# Substitutions in a minibinder against a XerD-like recombinase

The target is the Tyr recombinase domain of a XerD-like tyrosine recombinase from Streptococcus mitis.

Target sequence: AEKKAEKPEILDLDSFWQGSDFPEGRLLALLILEMGLLPSEILALKVADINLDFQVLRIQKASQQRIVTIPTSLLSELEPLMGQTYLFERTGKAYSRQWAFRQLEAFVKEKGFPALSAQALREQFILRQIENKVDLYEIAKKSGLKTVLTLEKYR

Starting design, a 67-residue minibinder: NNSGMTLAELEFDLRGEQDLFRAMARFIEENRDKMSPADYERYVRMAKRVLRIVQELQREVAEAKNQ

Folding the sequences together gives this model.
Amino acid sequence: AEKKAEKPEILDLDSFWQGSDFPEGRLLALLILEMGLLPSEILALKVADINLDFQVLRIQKASQQRIVTIPTSLLSELEPLMGQTYLFERTGKAYSRQWAFRQLEAFVKEKGFPALSAQALREQFILRQIENKVDLYEIAKKSGLKTVLTLEKYR
Amino acid sequence: NNSGMTLAELEFDLRGEQDLFRAMARFIEENRDKMSPADYERYVRMAKRVLRIVQELQREVAEAKNQ
Repeated sequence: AEKKAEKPEILDLDSFWQGSDFPEGRLLALLILEMGLLPSEILALKVADINLDFQVLRIQKASQQRIVTIPTSLLSELEPLMGQTYLFERTGKAYSRQWAFRQLEAFVKEKGFPALSAQALREQFILRQIENKVDLYEIAKKSGLKTVLTLEKYR
Repeated sequence: NNSGMTLAELEFDLRGEQDLFRAMARFIEENRDKMSPADYERYVRMAKRVLRIVQELQREVAEAKNQ
């Protein structure tokens, strides 16, 4: 079995910003990588919760919510793919998590990272935030984590 | 007002709109030196609409607490 480090290293994922035969998977991957969102959060995201003018979006889960900044680089990526009610929409309905994982898998395989999971992409977000000296409480807030304890392993 | 909403639901909505307004205000403050006067006024108008929603929710929460 491959010894994969429990301390993942920052990957070079610049190719993710190039065109793709799987544009939905690409947008999913970029939202996870650049904003630390979970696939379930992305699939629940409504157009009404996205404010491109102010570069923010609202994530709501059960009894919690948070406002997350949209990086400027993602504005041009989001606008052309937005559905009518949901960001990712099939005939007025949000897509399933299984659909999202299939789209993501196809995209990362296309880019040469066939083993790169949504969890690993979220780890790449966290690692990059730490490399950029973002405070751990801010990282937890952006990620929707209640505590920084789960982030200590990435230091 | 919304007779179908609980106090907890109103307070959740209030917190969400307050957080959105704060994010909008921060965006305006951080970017005002890069805004045209017309863009500044447009952003302020948008933030004021959210502020009015916050104020209405504050009234609804106060009313619900008095029930």

The target site combines a loop bearing D53, F54 and Q55, strand residues including V56, R58 and I67, and the polar stretch from S63 to Q65. Every structure and change in binding described here is computed, and none is measured.

Along helix 1 of the starting binder, F12 lies against target S63 to Q65, with a backbone hydrogen bond to Q65. Target R58 takes a hydrogen bond from the G16 backbone and a salt bridge from E17, while L20 rests on target R58 and I67. Binder M24, F27 and I28 gather around target F54. From helix 2, Y43 and M46 cover target D53 and F54, and R42 pairs with D53. This design is the current lead at the outset, and each variant is built from whichever design then leads.

## G16T and R42N

The variant with G to T at position 16 and R to N at position 42 is annotated as lowering predicted affinity. It has no reliable pose. Neutral asparagine cannot keep the salt bridge to target D53, and threonine may crowd the backbone's approach to target R58, so either could contribute.

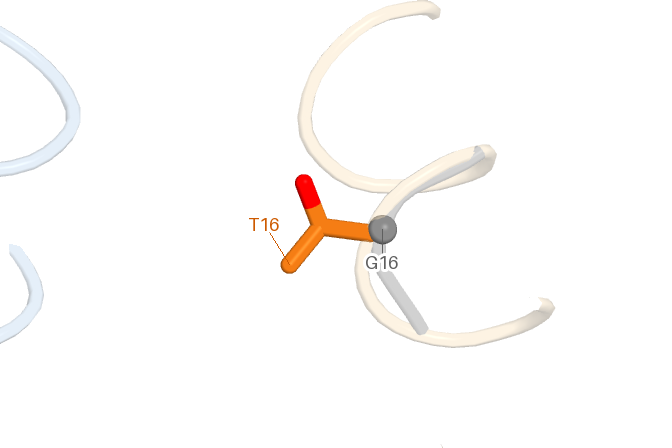
G to T at position 16, with the old binder overlaid on the new pose and no target residue near enough to draw; close-ups show old side chains gray, new ones orange and target residues blue. The close-ups each come from a single predicted structure, whose polar contacts are dashed; the text goes by what most predictions agree on, which may be fewer bonds.

## F12Y and M24L

Consider F to Y at position 12 with M to L at position 24, which tends to worsen modelled binding. Both substitutions look conservative, yet the binder's placement becomes uncertain. Branched leucine may fit target F54 less well than flexible methionine, though the hydroxyl added at position 12 could also matter.

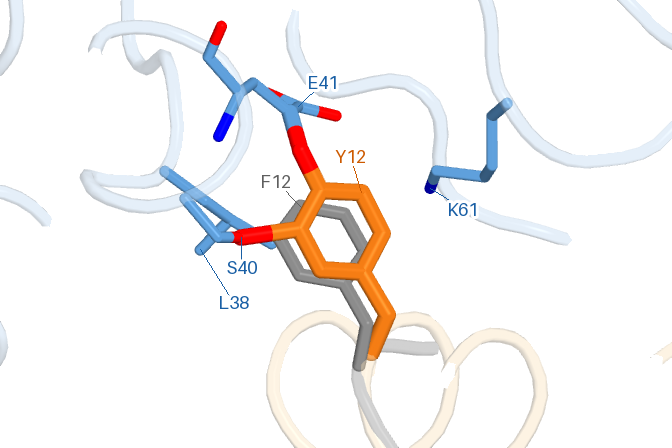
F to Y at position 12, overlaid on the new pose, with target L38, S40, E41 and K61.

## F12H, L20K, R42H and Y43W

Against the target, the form with F to H at position 12, L to K at 20, R to H at 42 and Y to W at 43 is predicted to perform worse than the current lead. Its contacts cannot be assigned with confidence. Lysine puts positive charge where leucine met target R58 and I67, and mostly neutral histidine is probably a poorer partner than arginine for target D53.

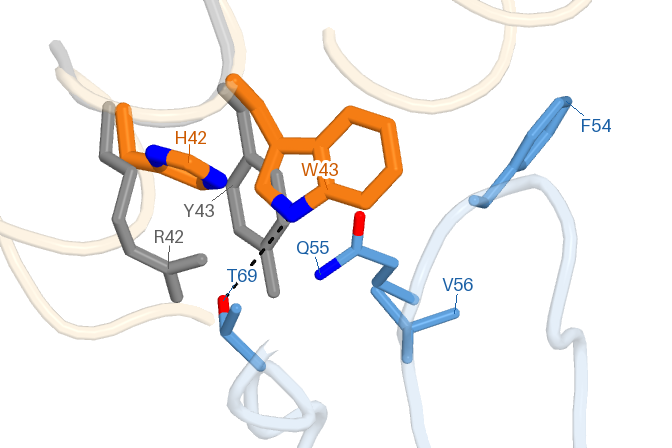
Y to W at position 43 and R to H at 42, overlaid on the new pose, with target F54, Q55, V56 and T69.

## G16Y and E17D

Binding is examined for G to Y at position 16 with E to D at position 17, and the predicted result is parity with the current lead. The binder sits differently: both positions leave target R58 for K141, Y16 through packing and D17 through a salt bridge. One basic partner apparently stands in for another, and the starting design is retained.

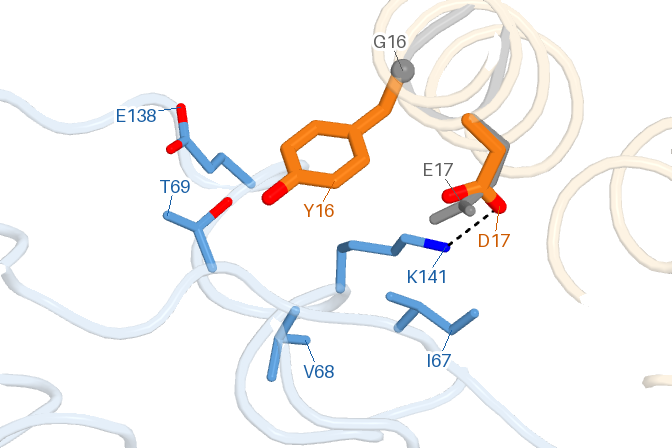
G to Y at position 16 and E to D at 17, with target I67, V68, T69, E138 and K141.

## G16E, D19M, L20T and M46Y

Computationally, the binder carrying G to E at position 16, D to M at 19, L to T at 20 and M to Y at 46 binds far less favorably than the current lead. No dependable pose emerges. Threonine offers less hydrophobic surface to target I67, and tyrosine may crowd target D53 and F54, but the four effects cannot be separated.

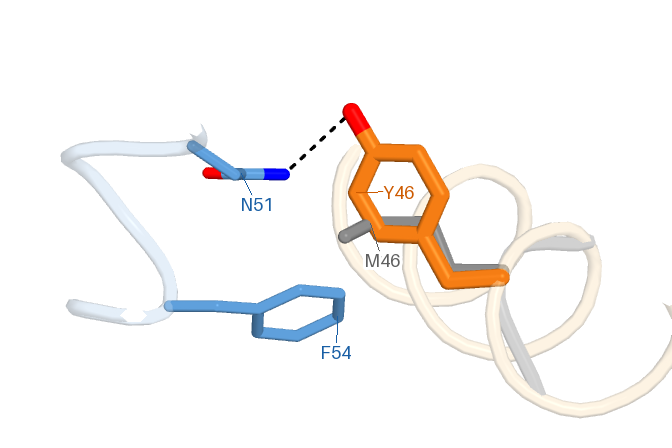
M to Y at position 46, overlaid on the new pose, with target N51 and F54.

## L20S and M24F

The variant with L to S at position 20 and M to F at position 24 is annotated as sharply lowering predicted affinity. Its position on the target is unresolved. Small, polar serine probably gives up the packing on target R58 and I67, while a rigid ring may fit poorly beside target F54.

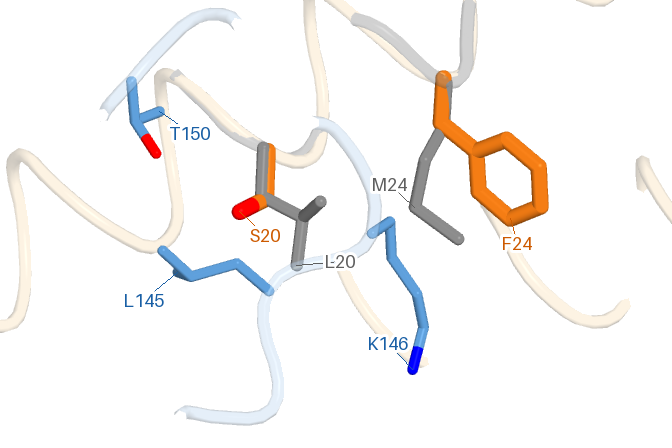
L to S at position 20 and M to F at 24, overlaid on the new pose, with target L145, K146 and T150.

## A23H, P37E, R42K and Y43R

Consider A to H at position 23, P to E at 37, R to K at 42 and Y to R at 43, which together greatly improve predicted binding. Where A23 only grazes target V56 and I67, H23 rests against both and hydrogen bonds to the target F54 backbone.

R43 preserves the packing on target D53 and F54 while adding a salt bridge to D53 and a hydrogen bond to its backbone. Arginine's long stem and charged tip plausibly suit this aromatic, acidic loop. K42 keeps the existing salt bridge, and E37 makes no lasting contact. All four substitutions enter the current lead, with no single one isolated as the cause.

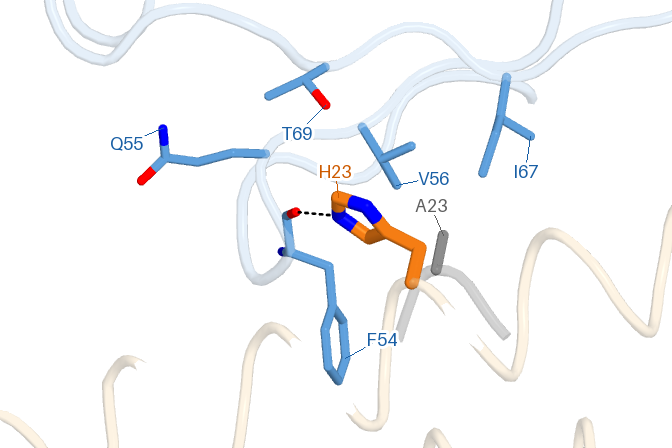
A to H at position 23, with target F54, Q55, V56, I67 and T69.

## G16V and D33G

Against the target, the form with G to V at position 16 and D to G at position 33 is predicted to perform worse than the current lead. V16 trades the backbone bond to target R58 for packing on Q65 and I67, and binder D19 gains a salt bridge to target K141. However, binder F12 loses its hold on target S63 and Q65. Valine may compete with that ring for room, or glycine may destabilize helix 1 at position 33, which does not engage the target.

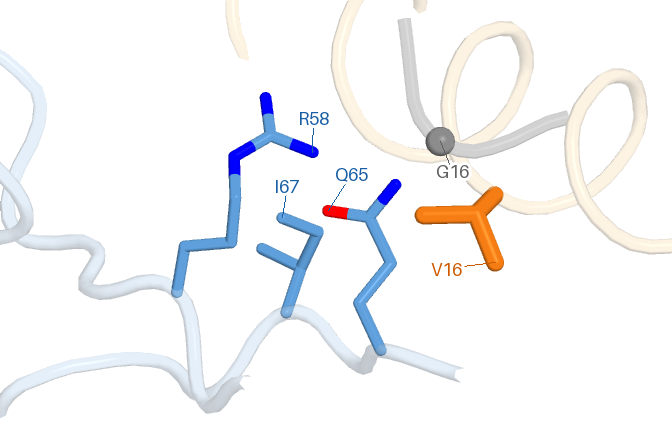
G to V at position 16, with target R58, Q65 and I67.

## F12V and D13E

Binding is examined for F to V at position 12 with D to E at position 13, and the computed result is parity. Valine keeps target S63 and Q64 but loses Q60 and Q65, while E13 picks up a hydrogen bond to Q65. These changes may offset each other, and the current lead stays.

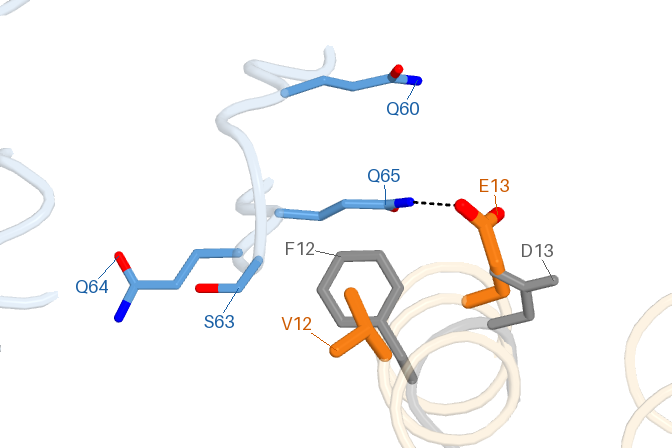
F to V at position 12 and D to E at 13, with target Q60, S63, Q64 and Q65.

## F12V and M46Q

Computationally, the binder carrying F to V at position 12 and M to Q at position 46 binds slightly more favorably than the current lead. Glutamine retains methionine's contact with target F54, and its amide adds hydrogen bonds to target N51 and D53. V12 covers only target Q64 and Q65, but binder D13 now hydrogen bonds to Q65. The polar contacts may narrowly outweigh the lost ring, and both substitutions are carried forward.

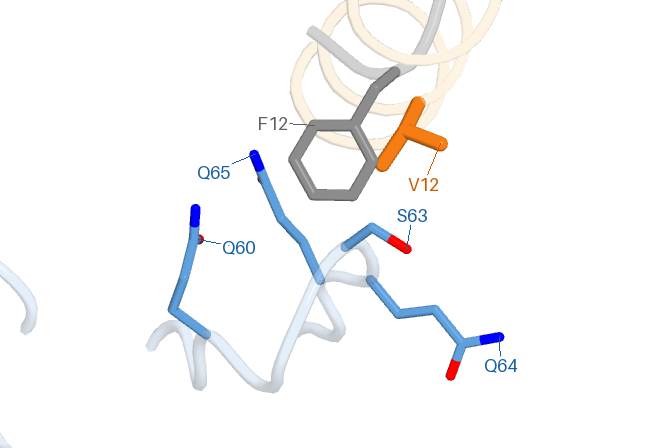
F to V at position 12, with target Q60, S63, Q64 and Q65.

## D13S, G16W, F27L and Q46N

The variant with D to S at position 13, G to W at 16, F to L at 27 and Q to N at 46 is annotated as strongly lowering predicted affinity. Without a trustworthy pose, explanations are tentative. Leucine removes the ring spanning target D53 to Q55, shorter asparagine may not reach target N51, and tryptophan adds considerable bulk near target R58 and Q65.

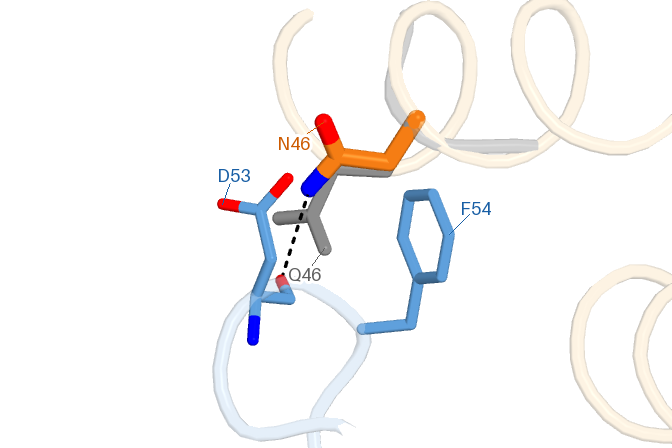
Q to N at position 46, overlaid on the new pose, with target D53 and F54.

## N2R, H23A, Q46M and I53T

Consider N to R at position 2, H to A at 23, Q to M at 46 and I to T at 53, which together leave modelled binding about the same. The hydrogen bonds from binder H23 and Q46 disappear, L20 gains packing on target I67, and binder positions 2 and 53 remain out of steady contact. The contacts do not readily explain why so little changes. The current lead is kept.

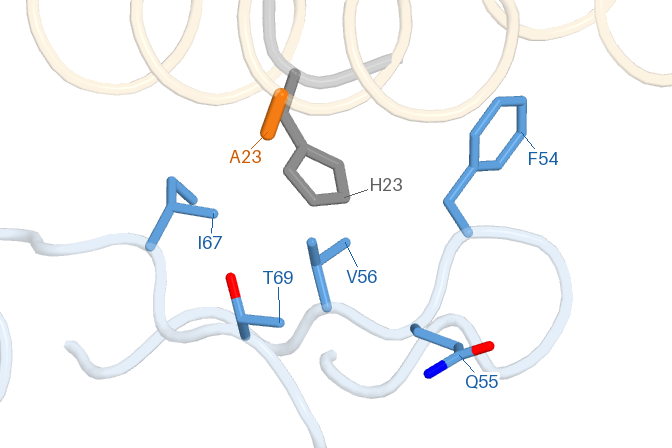
H to A at position 23, with target F54, Q55, V56, I67 and T69.

## G16V and K65A

Against the target, the form with G to V at position 16 and K to A at position 65 is predicted to perform better than the current lead, and replaces it. Where glycine hardly meets the target, V16 lies against Q65 and R66. Binder D19 gains a salt bridge to target K141 and L20 settles onto target V56 and I67, although D13 loses its hydrogen bond.

Binder position 65 has no steady contact before or after, so valine is the likelier contributor. Its different showing here may reflect the smaller neighbor at position 12 or the absence of glycine at 33.

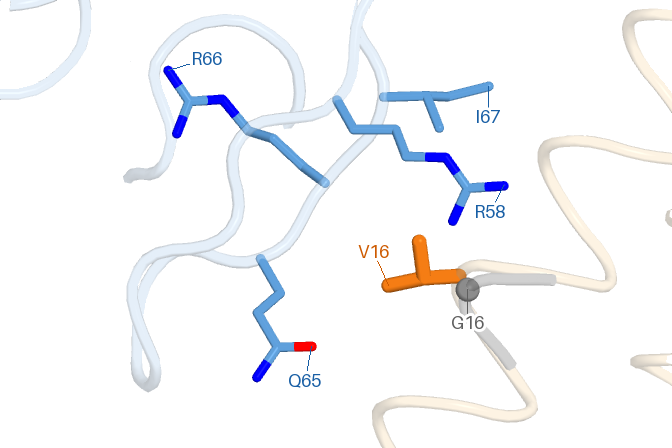
G to V at position 16, with target R58, Q65, R66 and I67.

## D13E and R15Q

Binding is examined for D to E at position 13 with R to Q at position 15, and the predicted result is parity with the current lead, which stays. Position 13 loses a marginal contact with target Q65, and position 15 remains unengaged. Binder L20 slips off target V56 at little apparent cost.

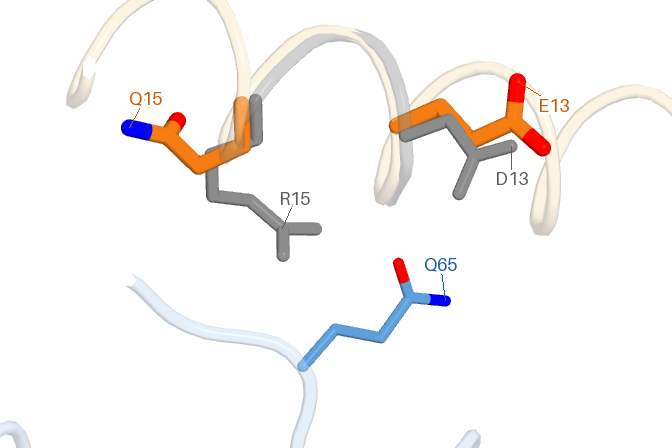
D to E at position 13 and R to Q at 15, with target Q65.

## E17N and H23Y

Computationally, the binder carrying E to N at position 17 and H to Y at position 23 binds comparably to the current lead. N17 replaces the salt bridge to target R58 with a hydrogen bond, while binder D13 takes over the charge pairing. Y23 keeps histidine's contacts and adds a bond to the target Q55 backbone and packing on F54 and T69. Packing lost at binder D19, L20 and F27 may cancel these additions, and neither substitution is kept.

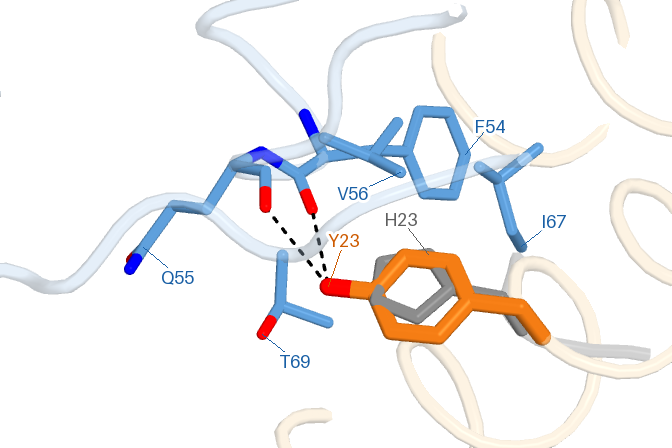
H to Y at position 23, with target F54, Q55, V56, I67 and T69.

## V12T and M24Y

The variant with V to T at position 12 and M to Y at position 24 is annotated as lowering predicted affinity. Y24 stays on target F54 and adds a hydrogen bond to N51, but binder Q46 loses its bond to target D53, and T12 only brushes target Q65. The bulkier tyrosine may disturb the neighboring polar contacts.

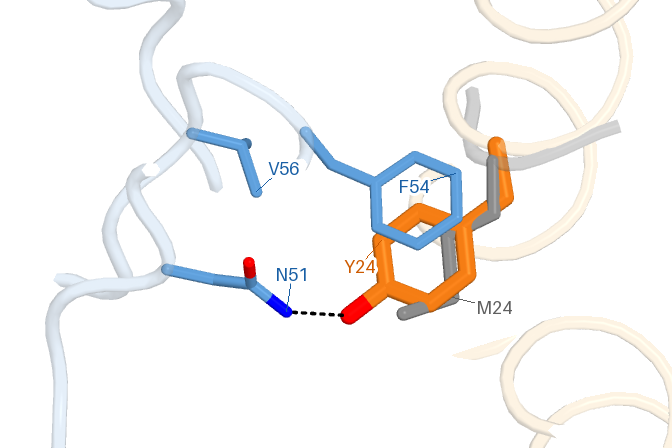
M to Y at position 24, with target N51, F54 and V56.

## E17N and Q46M

Consider E to N at position 17 with Q to M at position 46, which tends to leave predicted binding alone. M46 keeps target F54 but cannot make glutamine's hydrogen bonds, and N17 scarcely reaches target R58. Binder D13 and V16 engage R58 instead, and R15 bonds to the target Q65 backbone, possibly compensating. The current lead is unchanged.

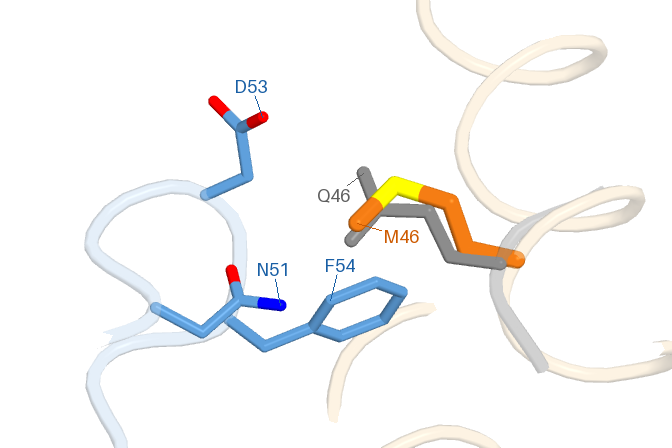
Q to M at position 46, with target N51, D53 and F54.

## E17W, H23R, M24V and R43I

Against the target, the form with E to W at position 17, H to R at 23, M to V at 24 and R to I at 43 is expected to perform far worse than the current lead. It cannot be placed reliably. Removing the charge facing target R58 while reshaping three side chains around the D53 and F54 loop probably disrupts too much at once.

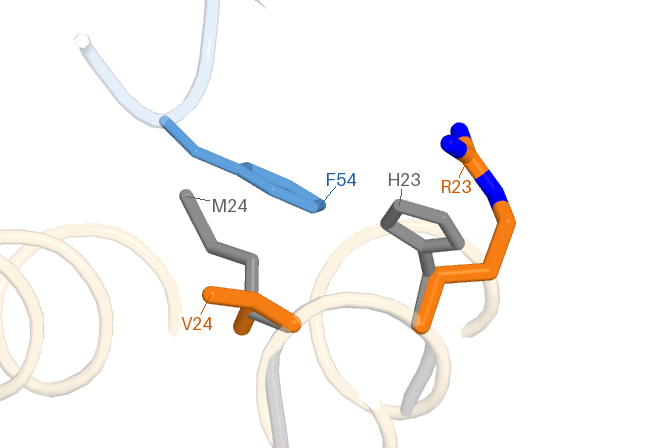
H to R at position 23 and M to V at 24, overlaid on the new pose, with target F54.

## H23A and M24L

Binding is examined for H to A at position 23 with M to L at position 24, and the computed result is a large loss relative to the current lead. The pose is uncertain. Alanine at 23 is tolerated in an earlier variant that keeps M24, so suspicion falls on leucine's fit against target F54, or on weakening two adjacent contacts together.

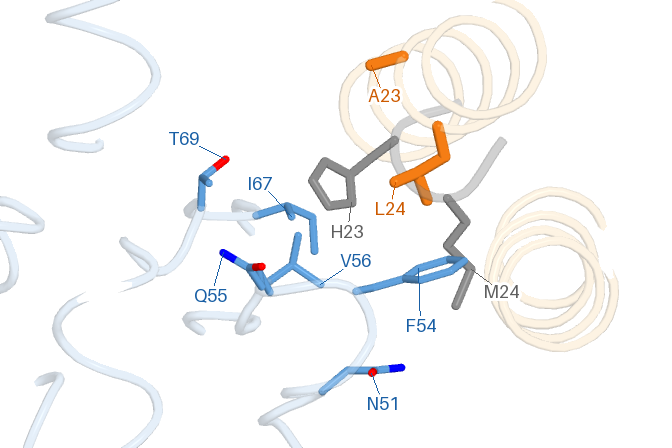
H to A at position 23 and M to L at 24, with target N51, F54, Q55, V56, I67 and T69.

## The final design and what the target favors

The best design overall is the lead established by G to V at position 16 and K to A at position 65. It also inherits V12, H23, E37, K42, R43 and Q46. It is predicted to bind far better than the start, with moderate confidence in the interface.

Final sequence: NNSGMTLAELEVDLRVEQDLFRHMARFIEENRDKMSEADYEKRVRQAKRVLRIVQELQREVAEAANQ

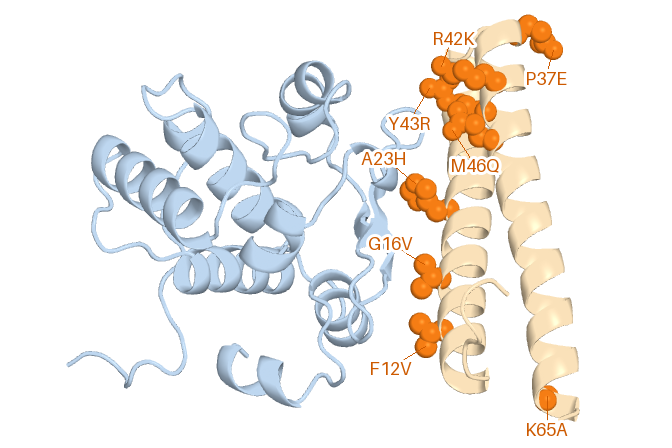
The final complex, with the target pale blue, the binder pale orange and side chains that differ from the start as orange spheres.

The predictions favor enclosing target F54 with hydrophobic binder residues M24, F27 and I28, and meeting target D53 with basic side chains, here K42 and R43. At binder position 23, a hydrogen-bonding ring, histidine or tyrosine, links the loop backbone to target V56 and I67. Glutamine at 46 adds bonds to target N51 and D53, although variants with methionine fare comparably.

Earlier in helix 1, the predictions favor compact valines together at 12 and 16, leucine at 20, and acidic partners for the target's basic residues: D19 for K141, and E17 or D13 for R58.

They disfavor replacing M24 or making position 20 polar. Every such variant loses ground, although each carries other substitutions too. Extra contacts alone do not ensure better predicted binding, since they often come at the expense of neighboring ones.